Design review of a nanobody against a CsbD-like protein

The target was a CsbD-like domain-containing protein from Actinomycetes, and the sequence used may represent a single domain. Its site was a helical surface of alanines and larger aliphatic residues, together with some polar and charged ones. The binder was a 124-residue nanobody.

Target sequence: MSGIDDLKNTAEGLAGGAKESIGNATGDESLANEGRADQVKSEAKGKISELKDKATDKANEVLGNLKKD

Starting nanobody: QVQLQESGGGLVQAGGSLRLSCTTSGRTSSINYLSWFRQAPGEEREFVGAIIPILDRAYYADSVKGRFTISRDNAKNTFYLQMNSLKTEDTAVYYCAAHLATGGHPRGYNAQYWGQGTQVTVSS

This is the structural model for those sequences.
Amino acid sequence: MSGIDDLKNTAEGLAGGAKESIGNATGDESLANEGRADQVKSEAKGKISELKDKATDKANEVLGNLKKD
Amino acid sequence: QVQLQESGGGLVQAGGSLRLSCTTSGRTSSINYLSWFRQAPGEEREFVGAIIPILDRAYYADSVKGRFTISRDNAKNTFYLQMNSLKTEDTAVYYCAAHLATGGHPRGYNAQYWGQGTQVTVSS
């Protein structure tokens, strides 16, 4: 998972929040629902990226412990 | 902190045009979207339109669609409301607002910053 992908995912989530707010202000239910869906999608992708990072951190910790004498 | 300043308001005859400007300063990189609202005396503040910079996409209230256009000049940290075919019911104080998201932190907060307003008066 690259840092560029994380930045794009964050940007999509923020745009989703903006869509939801604007949809609510205009009474555009379709736009508000689209914005909510974009936020949920971004949140799910972020959790997957977080889990991958935790797995990498655990692997590095294990490798570090093996090098201790 | 974001500061906003509106300009370009004034008196205009019905059917005329006017362009409002909103200059932003401060921590503008945190802005999620920019919006225009208006408020006539004794009324609640009414949404006019908004622009989402990362999408380069604007949205408008039904009452102004086809007459008003929002645009940006990133080099000047300024966004605009071009108002055409003005009607007397468009008379109001117009406010610009910046809507911030605090992404990148576990508990982000949305904040809104408002300008002081600029009067638009449309005479018949």

Every verdict on binding came from a predicted interface, so structures and outcomes alike were computed, not measured. Residues are numbered sequentially along each chain, not by an antibody scheme.

In the starting model, binder N32 in CDR1 lay against target L14 and hydrogen-bonded to its backbone, while binder Y33 covered target A18, S21 and I22. Framework F47 met target A25 and T26. In CDR2, A50, I52 and Y59 gathered around target I22, and I54 and L55 rested on target A15. Each step mutated the reference, meaning the best design up to that point, and was compared with it. All mutated positions belong to the binder.

Step 1. The short version for I to L at position 52, L to E at position 55 and Y to S at position 59: likely worse binding. Binder I52 had contacted target A18, K19 and I22, L55 had covered target A15, and Y59 had spanned target I22 and L31. The variant could not be placed reliably. Disturbing this largely hydrophobic patch was a plausible cause, though no single mutation could be blamed.

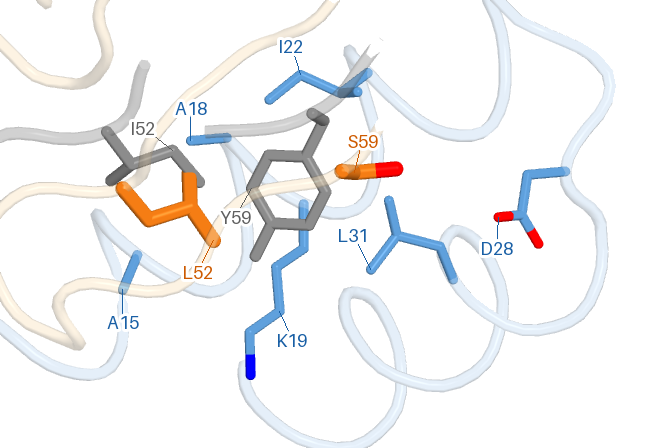
I to L at position 52 and Y to S at position 59 near target A18, K19, I22 and L31, with old side chains gray, new ones orange and target residues blue. Throughout, dashed lines are the polar contacts of just the one model drawn; the discussion ignores those that don't recur across predictions.

Step 2. In simulations of the complex, the variant with I to K at position 54, L to R at position 55 and A to E at position 101 was predicted to bind less favorably than the reference. The old side chains had covered target A11 and A15 and grazed target L14. No dependable arrangement emerged for the variant, perhaps because charged groups pay to shed water against nonpolar residues.

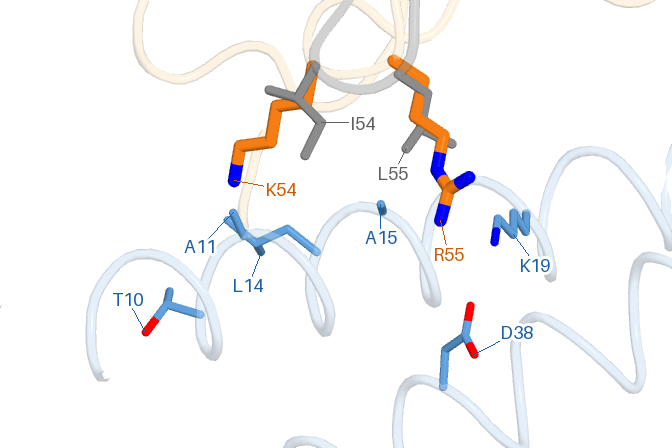
I to K at position 54 and L to R at position 55, overlaid on the earlier pose near target A11, A15 and K19.

Step 3. After G to A at position 108 and Y to P at position 109, the binder was predicted to hold the target more tightly than the reference did. Neither position had a lasting target contact before or after, but binder A101 now settled against target L14. Alanine and proline restrict backbone motion, so the pair may have shaped CDR3 favorably. Both mutations were carried forward.

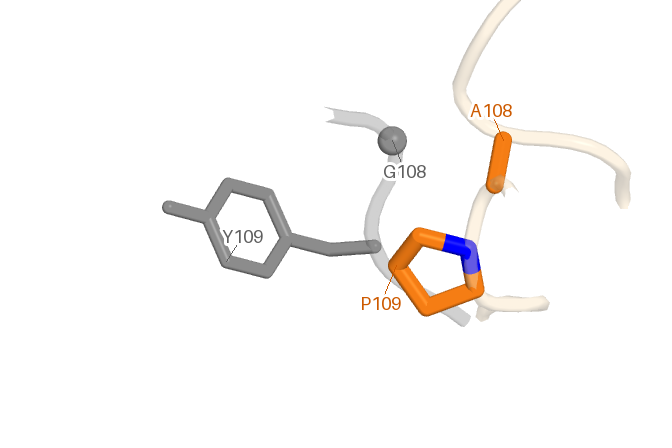
G to A at position 108 and Y to P at position 109, with no target residue near enough to draw.

Step 4. The verdict on N to H at position 32 and P to I at position 106: likely much worse binding. Binder N32 had supplied the hydrogen bond to the target L14 backbone, and P106 had rested on target G13, Q39 and E43. The new binding mode was uncertain. Histidine may have spoiled the hydrogen-bond geometry, or the loss of proline may have loosened CDR3.

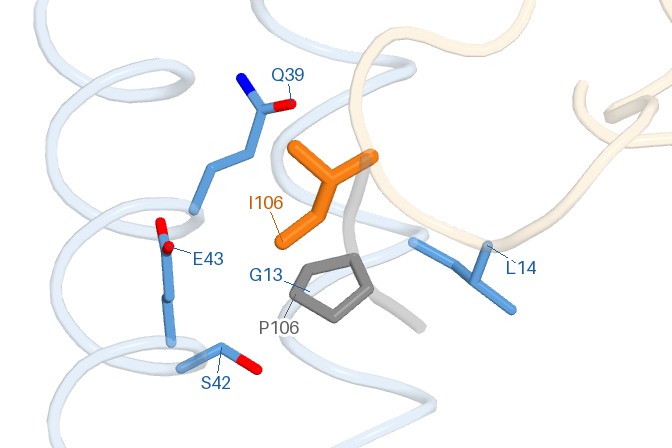
P to I at position 106 beside target G13, Q39, S42 and E43.

Step 5. Modelled with the target, the variant with Y to N at position 33, A to G at position 50 and L to I at position 55 was expected to bind far less favorably than the reference. Binder Y33 and A50 had both met target I22, and L55 had met target A15. The variant found no clear placement. Smaller residues at 33 and 50 probably left target I22 poorly covered.

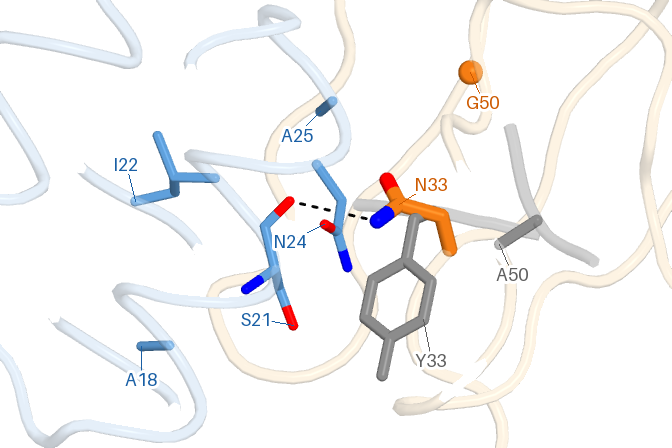
Y to N at position 33 and A to G at position 50 near target A18, S21 and I22.

Step 6. After I to E at position 52 and G to R at position 104, the binder's predicted grip was much looser than that of the reference. Binder I52 had nestled among target A15, A18, K19 and I22, while G104 had only brushed target T10. New contacts could not be assigned. Burying a carboxylate at 52 seemed costly, but the arginine's share was unknown.

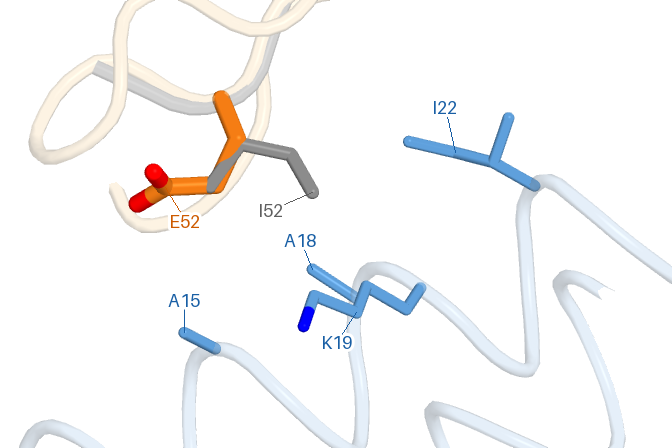
I to E at position 52, overlaid on the earlier pose among target A15, A18, K19 and I22.

Step 7. In short, L to E at position 55 with R to I at position 107 likely made binding much worse. Binder L55 had covered target A15, and R107 had formed a salt bridge with target E43. No trustworthy pose remained. The pair put charge at a nonpolar contact and removed it from an ionic one, and either could have hurt.

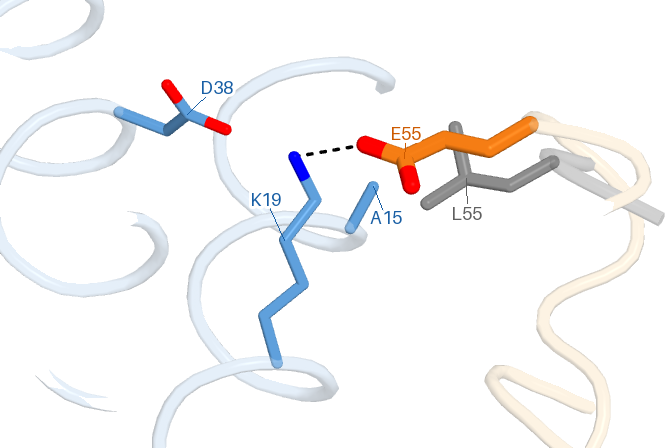
L to E at position 55 near target A15, K19 and D38.

Step 8. In simulations, the variant with Y to P at position 33 and I to F at position 54 was predicted to bind far less favorably than the reference. Binder Y33 had lain across target A18, S21 and I22, and I54 against target A11. The variant's placement was unresolved. Proline removed a broad ring and may have distorted CDR1, while phenylalanine may have fitted poorly at 54.

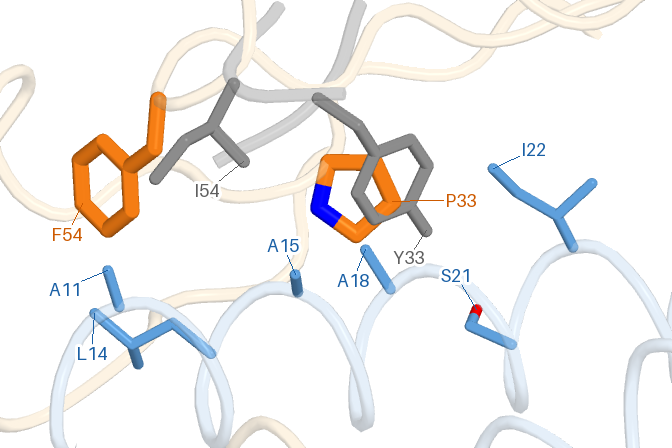
Y to P at position 33 and I to F at position 54 near target A11, A18, S21 and I22.

Step 9. After G to A at position 103, the binder was expected to hold on more loosely than the reference. The glycine had grazed target L14, whereas the alanine kept no regular contact. So small a loss hardly explained the result, and the loop may have needed glycine's backbone freedom there.

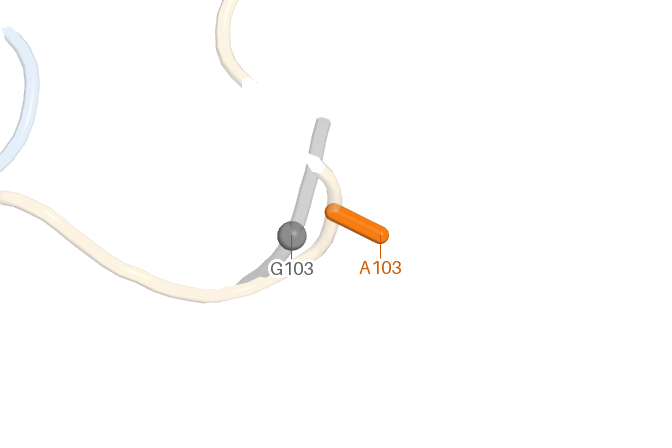
G to A at position 103, with no target residue within drawing range.

Step 10. The short version for N to E at position 32, Y to E at position 33 and G to S at position 103: likely much worse binding. The CDR1 pair had engaged target L14, A18, S21 and I22, and binder G103 had skimmed target L14. No reliable complex resulted. Charged glutamate side chains can neither donate asparagine's hydrogen bond nor offer tyrosine's flat face, which probably contributed.

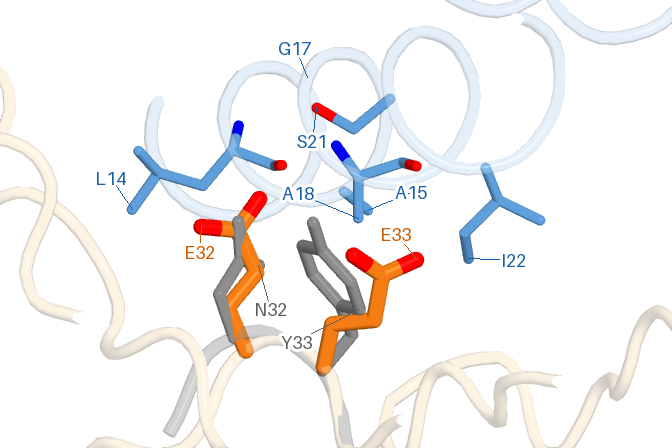
N to E at position 32 and Y to E at position 33, overlaid on the earlier pose near target L14, A18, S21 and I22.

Step 11. In the modelled complex, the variant with I to L at position 52, L to W at position 55 and R to Q at position 107 was expected to bind far less favorably than the reference. The CDR2 pair had lined the target helix between A15 and I22, and binder R107 had paired with target E43. The new pose was uncertain. Altered shape, extra bulk and lost charge were all possible causes.

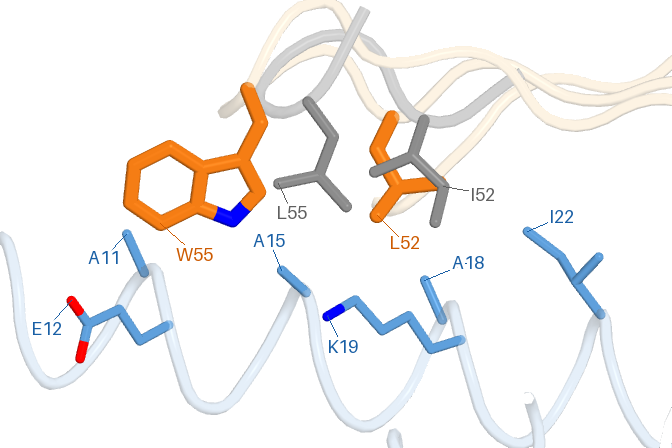
I to L at position 52 and L to W at position 55 near target A15, A18, K19 and I22.

Step 12. After N to L at position 110, the binder was predicted to hold the target more loosely than the reference did. The asparagine had made no persistent contact, and the leucine only brushed target S21. These contacts did not explain the decline.

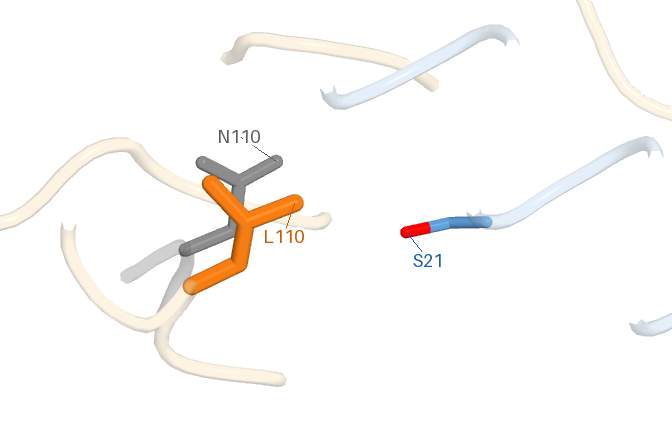
N to L at position 110 beside target S21.

Step 13. The verdict on I to L at position 52 alone: likely much worse binding. The isoleucine had fitted against target A15, A18, K19 and I22, but with leucine the binder could not be positioned reliably. The two residues share size and hydrophobicity and differ in branching, so shape appeared to matter. This mutation could therefore have accounted for much of the loss in steps 1 and 11.

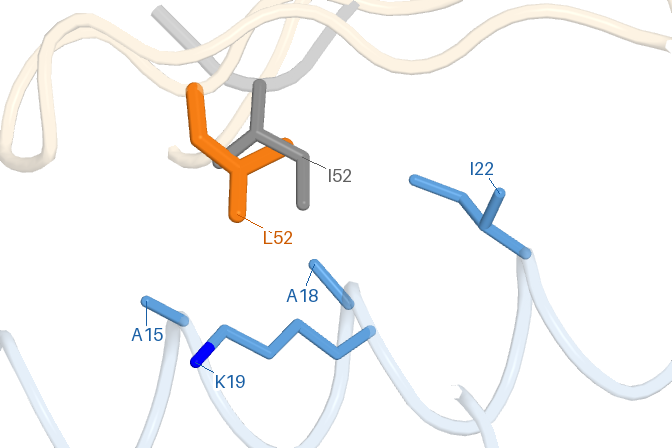
I to L at position 52 among target A15, A18, K19 and I22.

Step 14. In simulations, the variant with G to Y at position 104 was predicted to bind far more favorably than the reference. Where glycine had scarcely reached target T10, tyrosine lay against target L7, T10 and L14. Binder P106 lost its contact with target G13, but covering the leucines with an aromatic ring apparently outweighed that. This variant became the reference.

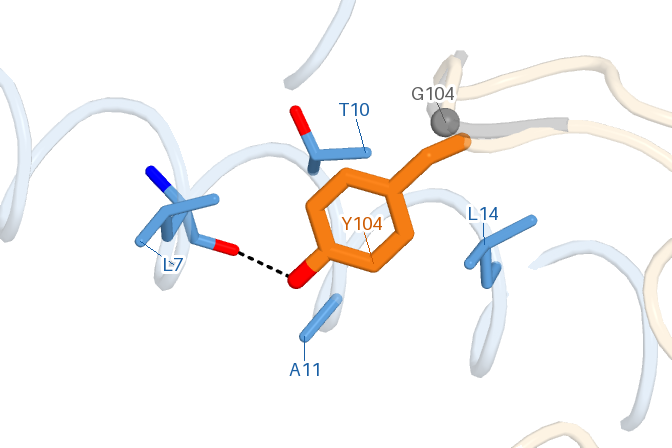
G to Y at position 104 beside target L7, T10, A11 and L14.

Step 15. After A to S at position 108, P to V at position 109 and N to L at position 110, the computed hold was much looser than that of the reference. Position 108 lost a light touch on target L14, 109 still made no lasting contact, and L110 grazed target S21. Binder P106 gained target Q39, but A101 came away from target L14, reversing the gain of step 3. A shifted loop seemed likely, and L110 had already fared worse alone.

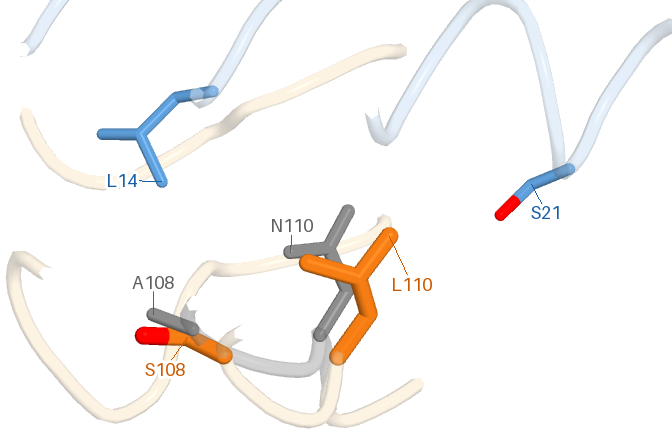
A to S at position 108 and N to L at position 110 near target L14 and S21.

Step 16. The short version for A to P at position 101, A to E at position 111 and Q to A at position 112: likely better binding. The proline rested on target L14 as the alanine had, and the other positions had no stable target contact in either form. The contacts left the gain unexplained, although a stiffer CDR3 was possible. All three mutations were carried forward.

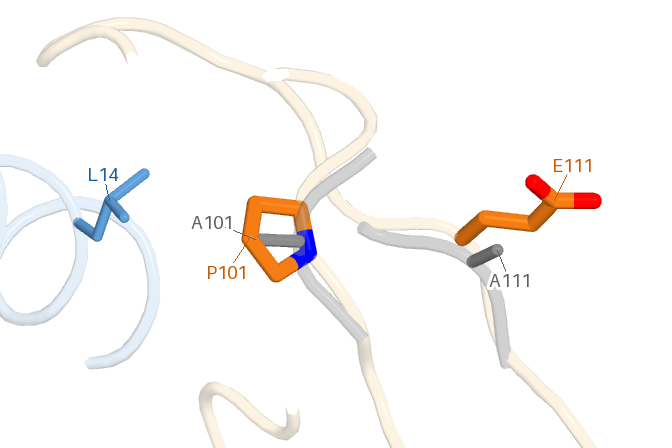
A to P at position 101 and A to E at position 111, shown with target L14.

Step 17. Modelled with the target, the variant with Y to G at position 59, P to N at position 106 and N to T at position 110 was predicted to bind far less favorably than the reference. Binder Y59 had covered target I22 and L31, whereas glycine only skimmed target I22 and T26. Position 106 traded packing against target S42 and E43 for a hydrogen bond to S42, and 110 lost faint contacts with target G17 and S21. Binder R57 gained a salt bridge with target E34, but the new polar contacts apparently did not repay the lost packing.

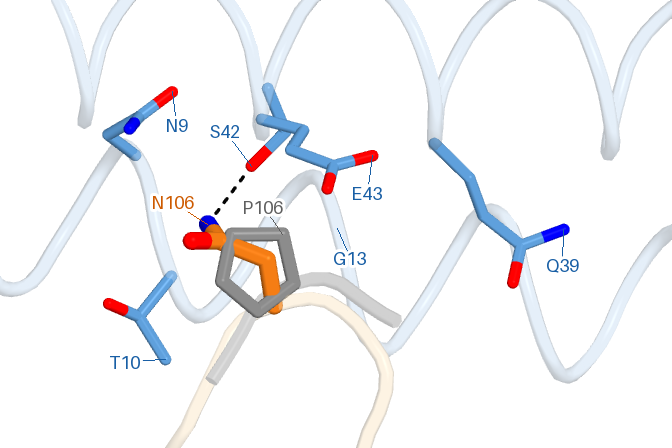
P to N at position 106 near target Q39, S42 and E43.

Step 18. After Y to R at position 33 and I to V at position 52, the binder was predicted to hold on far more loosely than the reference. The old pair had together enclosed target A18, K19, S21 and I22, and the variant had no convincing pose. A flexible charged chain and a shorter aliphatic one probably covered that surface poorly.

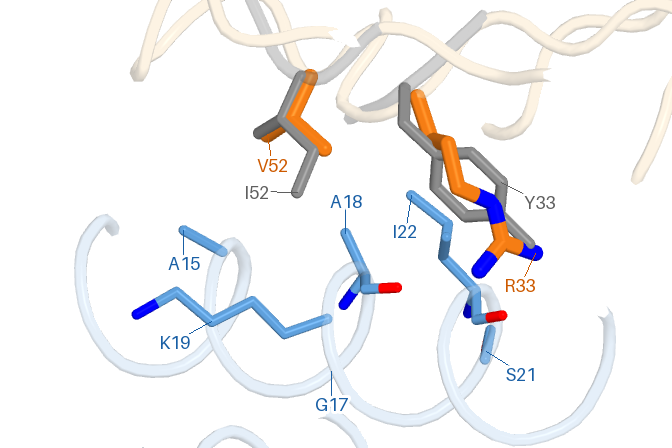
Y to R at position 33 and I to V at position 52, overlaid on the earlier pose near target A18, K19, S21 and I22.

The best design was the one from step 16, which had a confidently modelled interface and was predicted to bind far better than the start. Its changes all lay in CDR3, where it carried P101, Y104, A108, P109, E111 and A112.

Final nanobody: QVQLQESGGGLVQAGGSLRLSCTTSGRTSSINYLSWFRQAPGEEREFVGAIIPILDRAYYADSVKGRFTISRDNAKNTFYLQMNSLKTEDTAVYYCAAHLPTGYHPRAPNEAYWGQGTQVTVSS

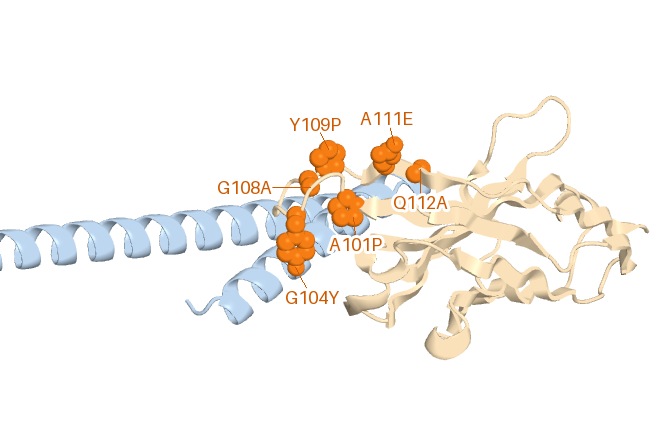
The whole final complex, with the target pale blue, the binder pale orange and side chains that differ from the start as orange spheres.

For this target, the predictions favored close, mostly nonpolar coverage of the helical face from L7 to T26. On the binder, that meant isoleucine specifically at 52, with aromatic Y33, F47 and Y59, small A50 and aliphatic L55 retained. Tyrosine at 104 was the clearest single gain, covering target L7, T10 and L14 and, in the final model, hydrogen-bonding to the L7 backbone. Binder N32 provided a hydrogen bond to the target L14 backbone, and R107 a positive partner for target E43. Binder P101 sat on target L14, and P106 on target S42 and E43. Apart from 52 and 104, these preferences rested on contacts and combined mutations, and F47 was never varied.

The predictions also favored keeping G103, N110 and the A108 and P109 pair, despite their scant contact with the target. They argued against adding charge to the nonpolar contacts of CDR1 and CDR2, shrinking the side chains around target I22, removing the charge at binder position 107, or treating leucine as interchangeable with isoleucine at 52.